# Varying a helical minibinder against an SMI1/KNR4 family protein

A loop tryptophan is the most distinctive residue of this site on an SMI1/KNR4 family protein from Comamonadaceae. The surface also includes other aromatic side chains, scattered acids and an aliphatic stretch of helix. All structures and outcomes here came from a computational model and remain plausible but unmeasured predictions.

Target sequence: MEQPSSSPTVRLDEAALRAIASAYPGLAADYLAYLRDTGWGESASGCMIYSAPVPAHEIYGPDAALGGKLLLGDDFQGHCLGYDLQARCYGEVSPEGLWQPWPADQGLASYVA

Starting binder, 92 residues: SLKEILKEAYREFVALAGEFPKLSKKDLKEALQKLMDKTISLLRNEKGASEKEKEEFVKEARNRLRAFVIANAFPSSDPKVKETLKEWVAEN

This is the structural model for those sequences.
């Protein structure tokens, strides 16, 4: 599928969304809806949303402090948005790899809007 | 700046990703490597940054471009593309 170069975001199709949801049961519904309805790429806030979750250990190594954490985006300056599959909450990962959870009721909108 | 250089690299990546199914594995890896090398070169030529800052920027750029590729490999329905992106990540 050809993606127009002028679009700031690229929506995922249903097959890709199903694959993500199947790989990460418990992933936040508002994140999946954002990928479907708005798409991955530079968000309205100027932060990046990735086309799929990235296990944190792929970037920060196997050090245990980030077990069960996914990276969902970043601010182009080394601070990442993440999601804790165990706690089922968003949070942030510092450039040093330190996790800071968000309140459980804080959703993706505070990062992308 | 790191932010502006990474935003431009992202835009080039998105444009490149639209061509992934048309590229051979070799051409795809070469295109990704050229993007990585260009981005690193721009960071190393950043005026006003110390050598320590440049090294930190390069590390961040490698991490961010690897994250872009890892994330893009996951939703790909083309097995050649998916395999090639994963191979490139393992090599970088």
């Amino acid at each position: 599928m050809e993606q127009p170069s002028s679009s700031p975001t690229v929506r995922l199709d249903e097959a890709a969304l199903r694959a993500i949801a199947s790989a990460y049961p418990g992933l936040a519904a508002d994140y999946l809806a954002y990928l479907r309805d708005t798409g991955w790429g530079e968000s309205a806030s100027g932060c990046m949303i990735y086309s799929a979750p990235v296990p944190a250990h792929e970037i920060y190594g196997p050090d245990a402090a980030l077990g069960g954490k996914l990276l969902l985006g970043d601010d182009f300056q080394g601070h990442c948005l993440g999601y804790d599959l165990q706690a089922r909450c968003y949070g942030e990962v510092s450039p040093e790899g330190l996790w800071q959870p968000w309140p459980a009721d804080q959703g993706l909108a505070s990062y992308v809007a | 700046s790191l932010k502006e250089i990474l935003k431009e690299a992202y835009r080039e990546f998105v444009a490149l990703a639209g061509e992934f199914p048309k590229l051979s594995k070799k051409d795809l890896k070469e295109a990704l490597q050229k993007l990585m090398d260009k981005t690193i070169s721009l960071l190393r030529n950043e005026k006003g940054a110390s050598e320590k800052e440049k090294e930190e920027f390069v590390k961040e750029a490698r991490n961010r471009l690897r994250a872009f590729v890892i994330a893009n490999a996951f939703p790909s329905s083309d097995p050649k593309v998916k395999e090639t992106l994963k191979e490139w990540v393992a090599e970088n």

At the outset, binder helix 1 lay against the target loops bearing W40, E42 and F76, while helix 3 ran across target I59 and Y50 toward I20. Each round made one substitution in the incumbent, the best design up to that point.

## Round 1: P75I

On a first look, P75I seemed to help predicted binding greatly, and it became the incumbent. The proline in helix 3 had only grazed target A16, S51 and A52, whereas isoleucine settled against A16 and I20. Its branched hydrocarbon probably covered this nonpolar patch more fully. Nearby, binder N72 gained a hydrogen bond to target S51.

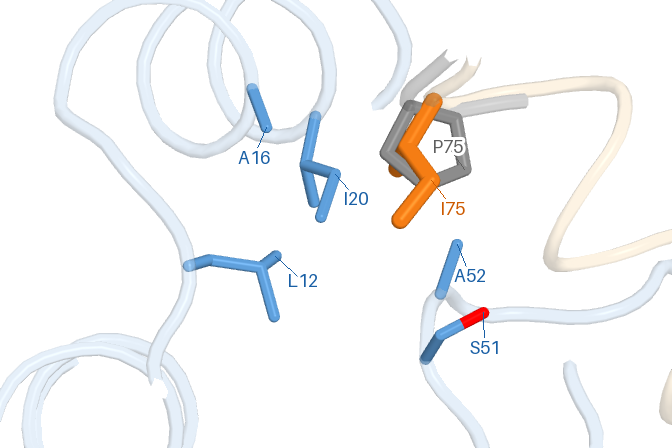
P75I with target L12, A16, I20, S51 and A52, showing the old side chain in gray, the new in orange and target residues in blue. These views use one predicted model apiece and draw its polar contacts as dashes; the discussion ignores those that don't recur across predictions.

## Round 2: A67L

The A67L variant looked like a weaker binder than the incumbent in the model and was set aside. Alanine in helix 3 rested on target Y50, and leucine reached V54 and I59 as well. The added bulk may have kept the helix from seating closely.

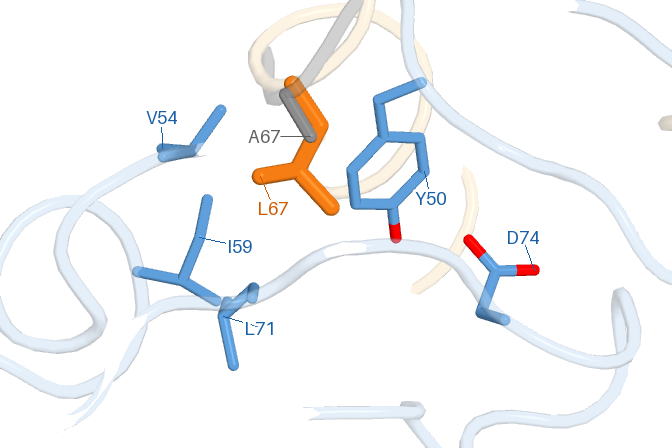
A67L among target Y50, V54, I59, L71 and D74.

## Round 3: E60Y

Against the target, E60Y was predicted to perform worse than the incumbent. The helix 3 glutamate had bonded to the target G78 backbone while sitting near the like charge of D74. Tyrosine removed that repulsion and hydrogen-bonded to D74 and the backbone of F76, Q77 and G78. These apparently favorable contacts did not explain the loss, and glutamate stayed.

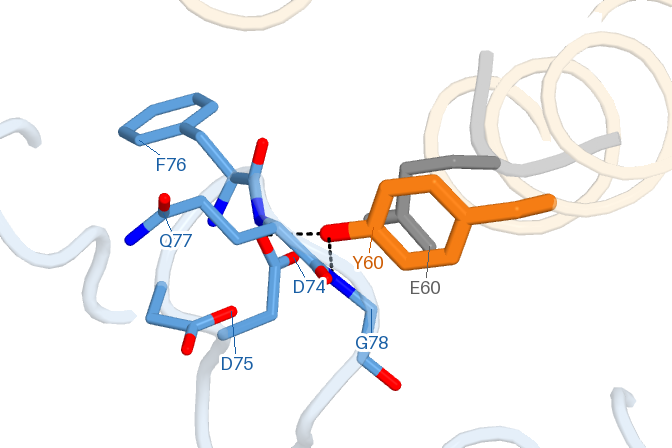
E60Y beside target residues D74 through G78.

## Round 4: R64Q

R64Q appeared to improve computed binding and was carried forward. This helix 3 arginine had formed a salt bridge with target D74 in the starting design, but in the incumbent it merely leaned on F76. Glutamine kept that contact and hydrogen-bonded to D74, suggesting that a shorter, neutral donor fitted the space better. Binder Y10 also met target W40, and binder F57 met Q77.

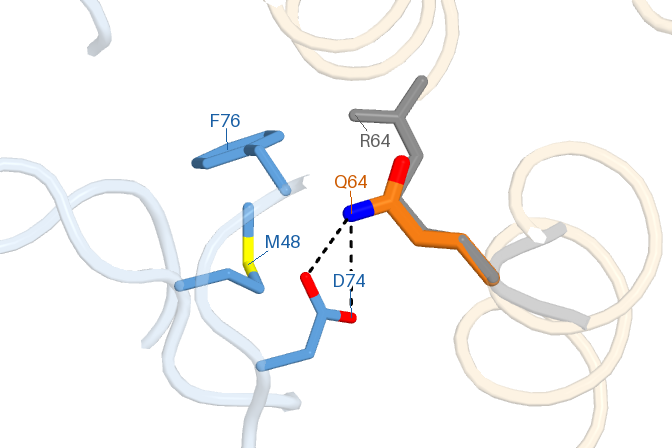
R64Q with target M48, D74 and F76.

## Round 5: F13Y

As modelled, F13Y looked like neither a better nor a worse binder than the incumbent, which stood. Phenylalanine in helix 1 lay against target W40, while tyrosine scarcely reached it. Loosening this particular contact apparently cost little.

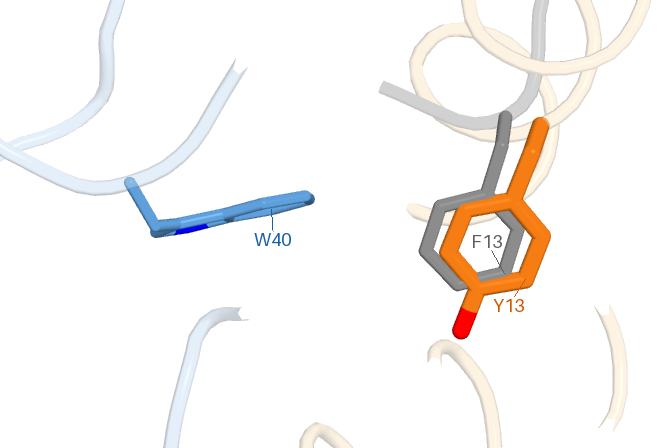
F13Y next to target W40.

## Round 6: A67W

A67W performed far worse than the incumbent in the prediction and was dropped. Where alanine had sat against target Y50, tryptophan left the complex without a reliable arrangement, so its contacts could not be read. Together with A67L, this suggested that there was little room beneath this part of helix 3.

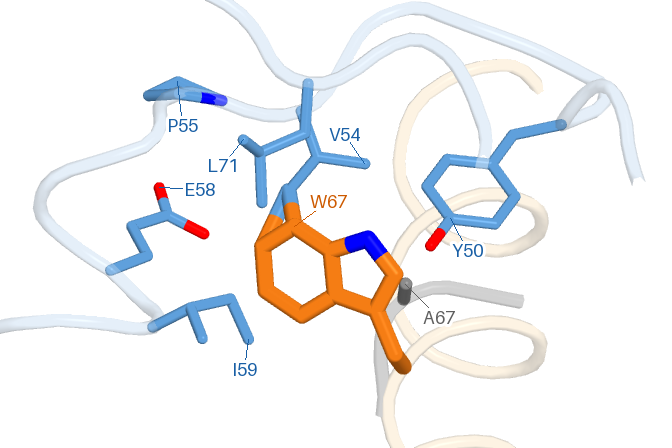
A67W with target Y50, V54, P55, E58, I59 and L71.

## Round 7: K3R

K3R seemed neutral for predicted binding and was not kept. Both side chains, near the start of helix 1, lay along target F76 and Q77. Arginine added hydrogen bonds to the backbone of G46 and D75, but these may only have replaced bonds to water.

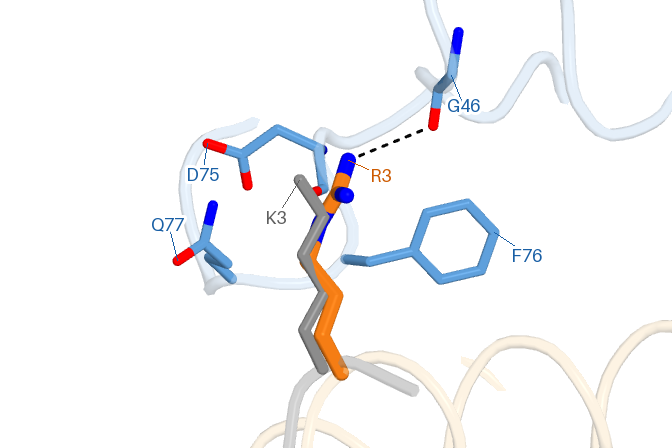
K3R near target G46, D75, F76 and Q77.

## Round 8: F74L

The F74L variant came out as a poorer predicted binder than the incumbent, so phenylalanine remained. From helix 3, its ring spanned target A19, I20, A23 and A52, of which leucine retained only A52. Contacts also shifted around binder Y10, but lost nonpolar coverage was the simplest explanation.

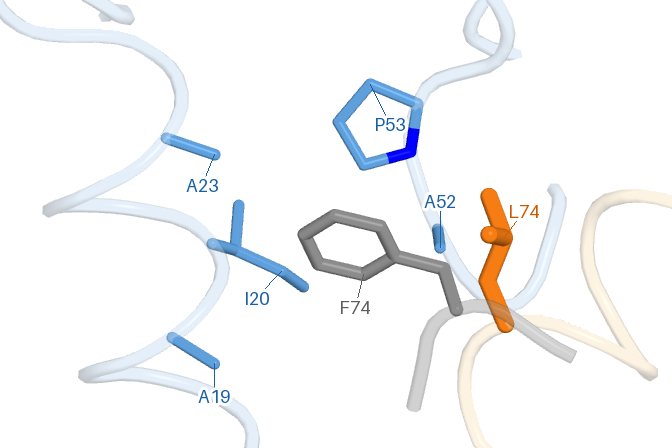
F74L against target A19, I20, A23, A52 and P53.

## Round 9: F68V

In the model, F68V performed on par with the incumbent and was not adopted. Shrinking this helix 3 residue preserved the contact with target Y50 and gave up M48. Helix 1 may have compensated: binder A17 met target W40, and binder Y10 exchanged a backbone hydrogen bond with target E42 for bonds with G41 and I49.

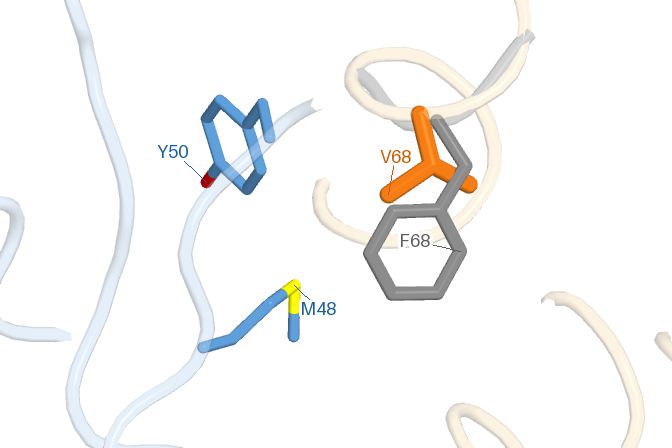
F68V with target M48 and Y50.

## Round 10: Y10K

Y10K appeared to hurt computed binding and was discarded. The helix 1 tyrosine had touched target S7, W40, G41, E42, M48 and F76, with hydrogen bonds to the backbone of P8 and E42. Lysine kept M48 and F76 and formed a salt bridge with D74. That pairing perhaps failed to repay the cost of placing a charge among nonpolar groups.

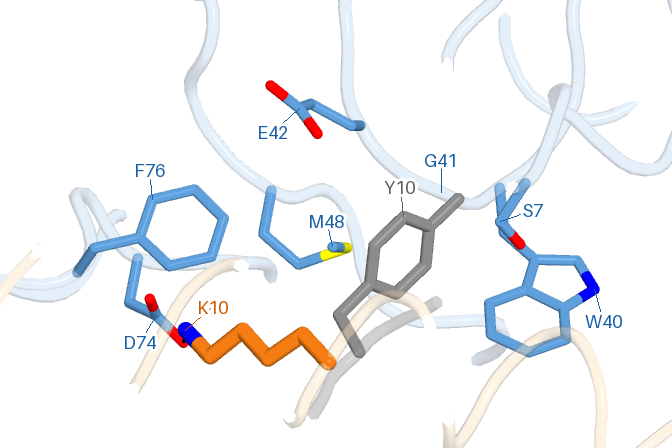
Y10K amid target S7, W40, G41, E42, M48, D74 and F76.

## Round 11: Y10A

The Y10A variant looked like a better binder than the incumbent in the model and replaced it. Of the tyrosine's many partners, alanine kept only target F76. Elsewhere, however, binder R11, A17 and R66 gained contacts with target S7, W40 and I59, respectively. A small, uncharged side chain may have let the helices settle more favorably than either tyrosine or lysine allowed.

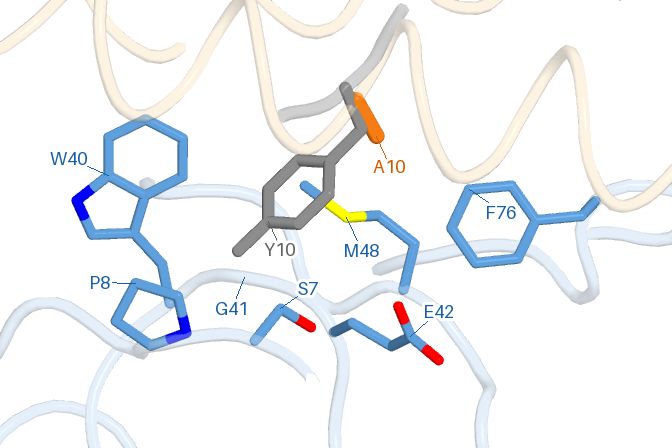
Y10A amid target S7, P8, W40, G41, E42, M48 and F76.

## Round 12: K7I

Against the target, K7I was predicted to fare far worse than the incumbent, and lysine stayed. This helix 1 residue had rested on target F76 and formed a salt bridge with E42. The variant could not be placed with confidence, so the cause was uncertain, but isoleucine lacks both the reach and the charge for that pairing.

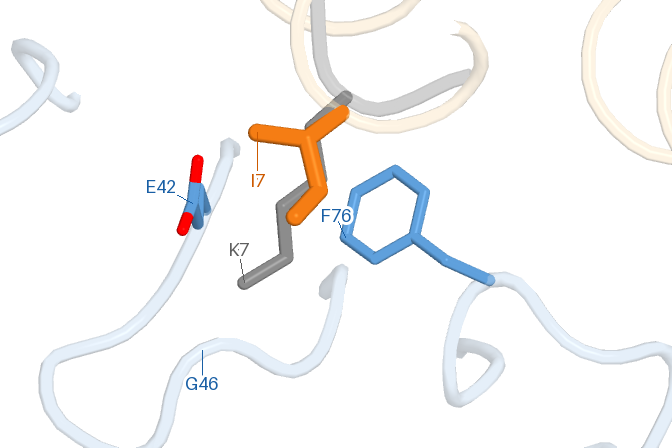
K7I laid onto the earlier design's pose, with target E42, G46 and F76.

## Round 13: R11H

R11H seemed to leave predicted binding about where it was, and the incumbent held. Arginine in helix 1 touched target S7 and formed a salt bridge with E42. Histidine kept S7 and hydrogen-bonded to E42, apparently an adequate exchange at this position.

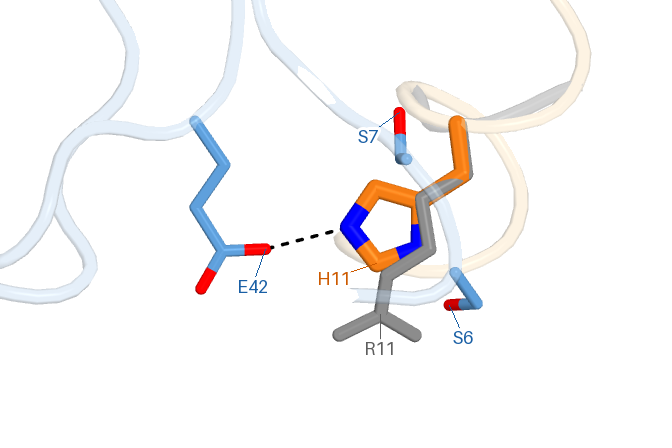
R11H beside target S6, S7 and E42.

## Round 14: E60I

The modelled E60I variant looked no stronger or weaker than the incumbent and was left behind. Isoleucine removed the like charge near target D74, kept G78 and added Q77. Losses elsewhere, including the salt bridge from binder R66 to target E58, may have offset any benefit. As with tyrosine, removing the acid was not enough.

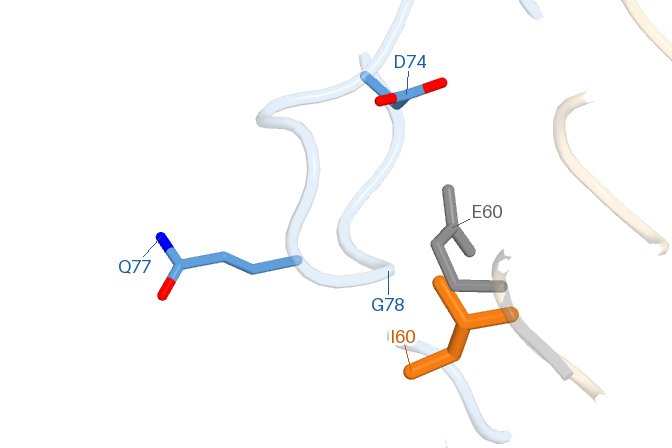
E60I with target D74, Q77 and G78.

## Round 15: R66K

R66K performed about as well as the incumbent in the calculation and was not retained. Lysine in helix 3 preserved the arginine's contact with target I59 and its hydrogen bond to the E58 backbone, but lost the salt bridge to E58. That bridge therefore seemed dispensable.

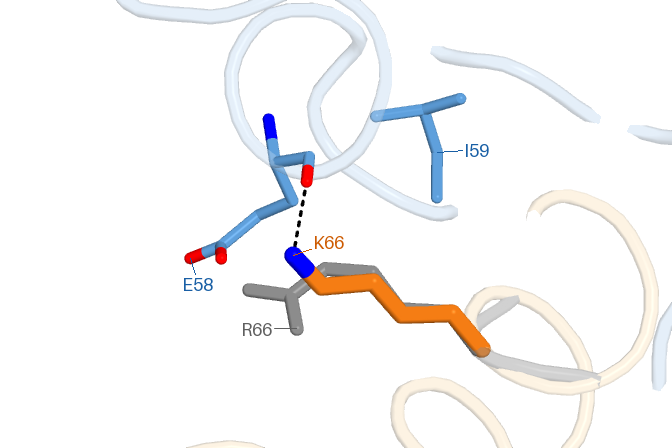
R66K next to target E58 and I59.

## Round 16: V14A

V14A appeared to damage predicted binding severely and was rejected. Alanine in helix 1 still touched target W40, as valine had, but binder K3, R11 and Q64 lost packing against target F76, S7 and D74, respectively. Valine's bulk may have set the angle of the binder, although the contacts alone did not explain so large a loss.

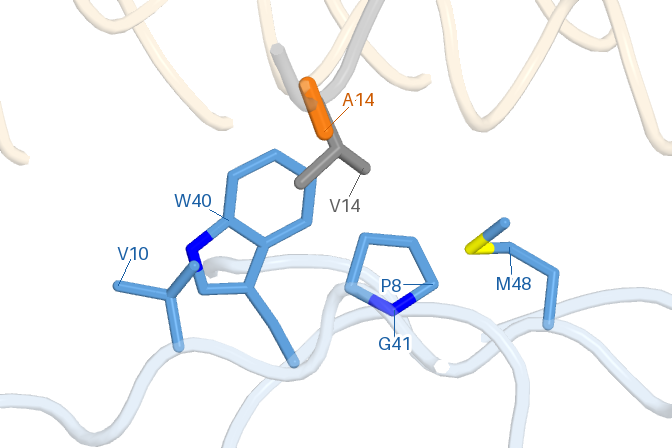
V14A with target P8, V10, W40, G41 and M48.

## Round 17: K59L

The K59L variant looked equivalent to the incumbent in predicted binding and was not taken up. Neither lysine nor leucine at this helix 3 position made a persistent contact with the target, which probably explained the indifference.

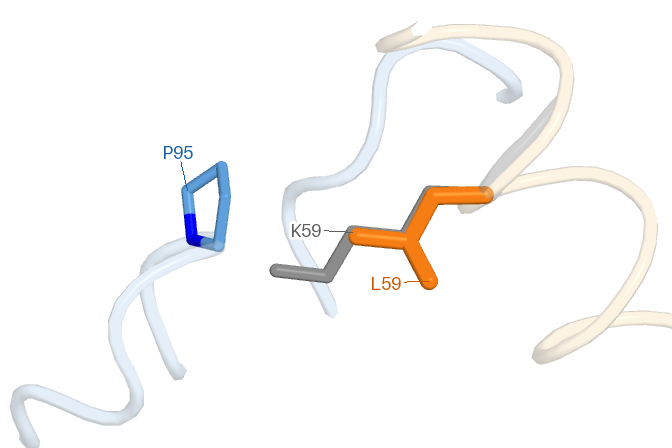
K59L with target P95.

## The Y10A/R64Q/P75I design

The best design overall carried Y10A/R64Q/P75I. It was predicted to bind far better than the start, and its interface was modelled with confidence.

Final sequence: SLKEILKEAAREFVALAGEFPKLSKKDLKEALQKLMDKTISLLRNEKGASEKEKEEFVKEARNQLRAFVIANAFISSDPKVKETLKEWVAEN

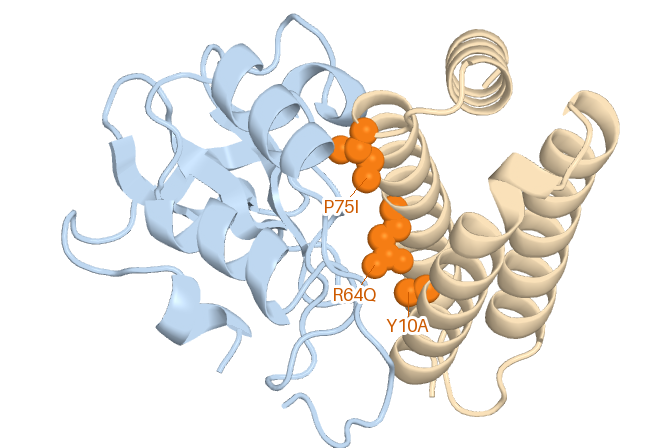
The whole final complex, with the target in pale blue, the binder in pale orange and the Y10A/R64Q/P75I side chains as orange spheres.

## What this target wants from a binder

On helix 3, the predictions favored substantial hydrophobic side chains over the target's aliphatic patch: an aromatic ring at binder position 74, and isoleucine at 75 against target L12, A16 and I20. They preferred alanine at 67, over target Y50, and a neutral glutamine at 64, bonded to target D74.

On helix 1, they favored lysine at 7 to pair with target E42, alanine at 10 beside target F76, and valine at 14 against target W40. Binder positions 3, 11, 13, 59, 66 and 68 each tolerated the one alternative tried.

The predictions argued against bulk at binder position 67, lysine at 10, isoleucine at 7, tyrosine at 60 and smaller side chains at 14 or 74. Extra contacts alone were a poor guide, and the better choice seemed to be a side chain that let both helices sit well on the target.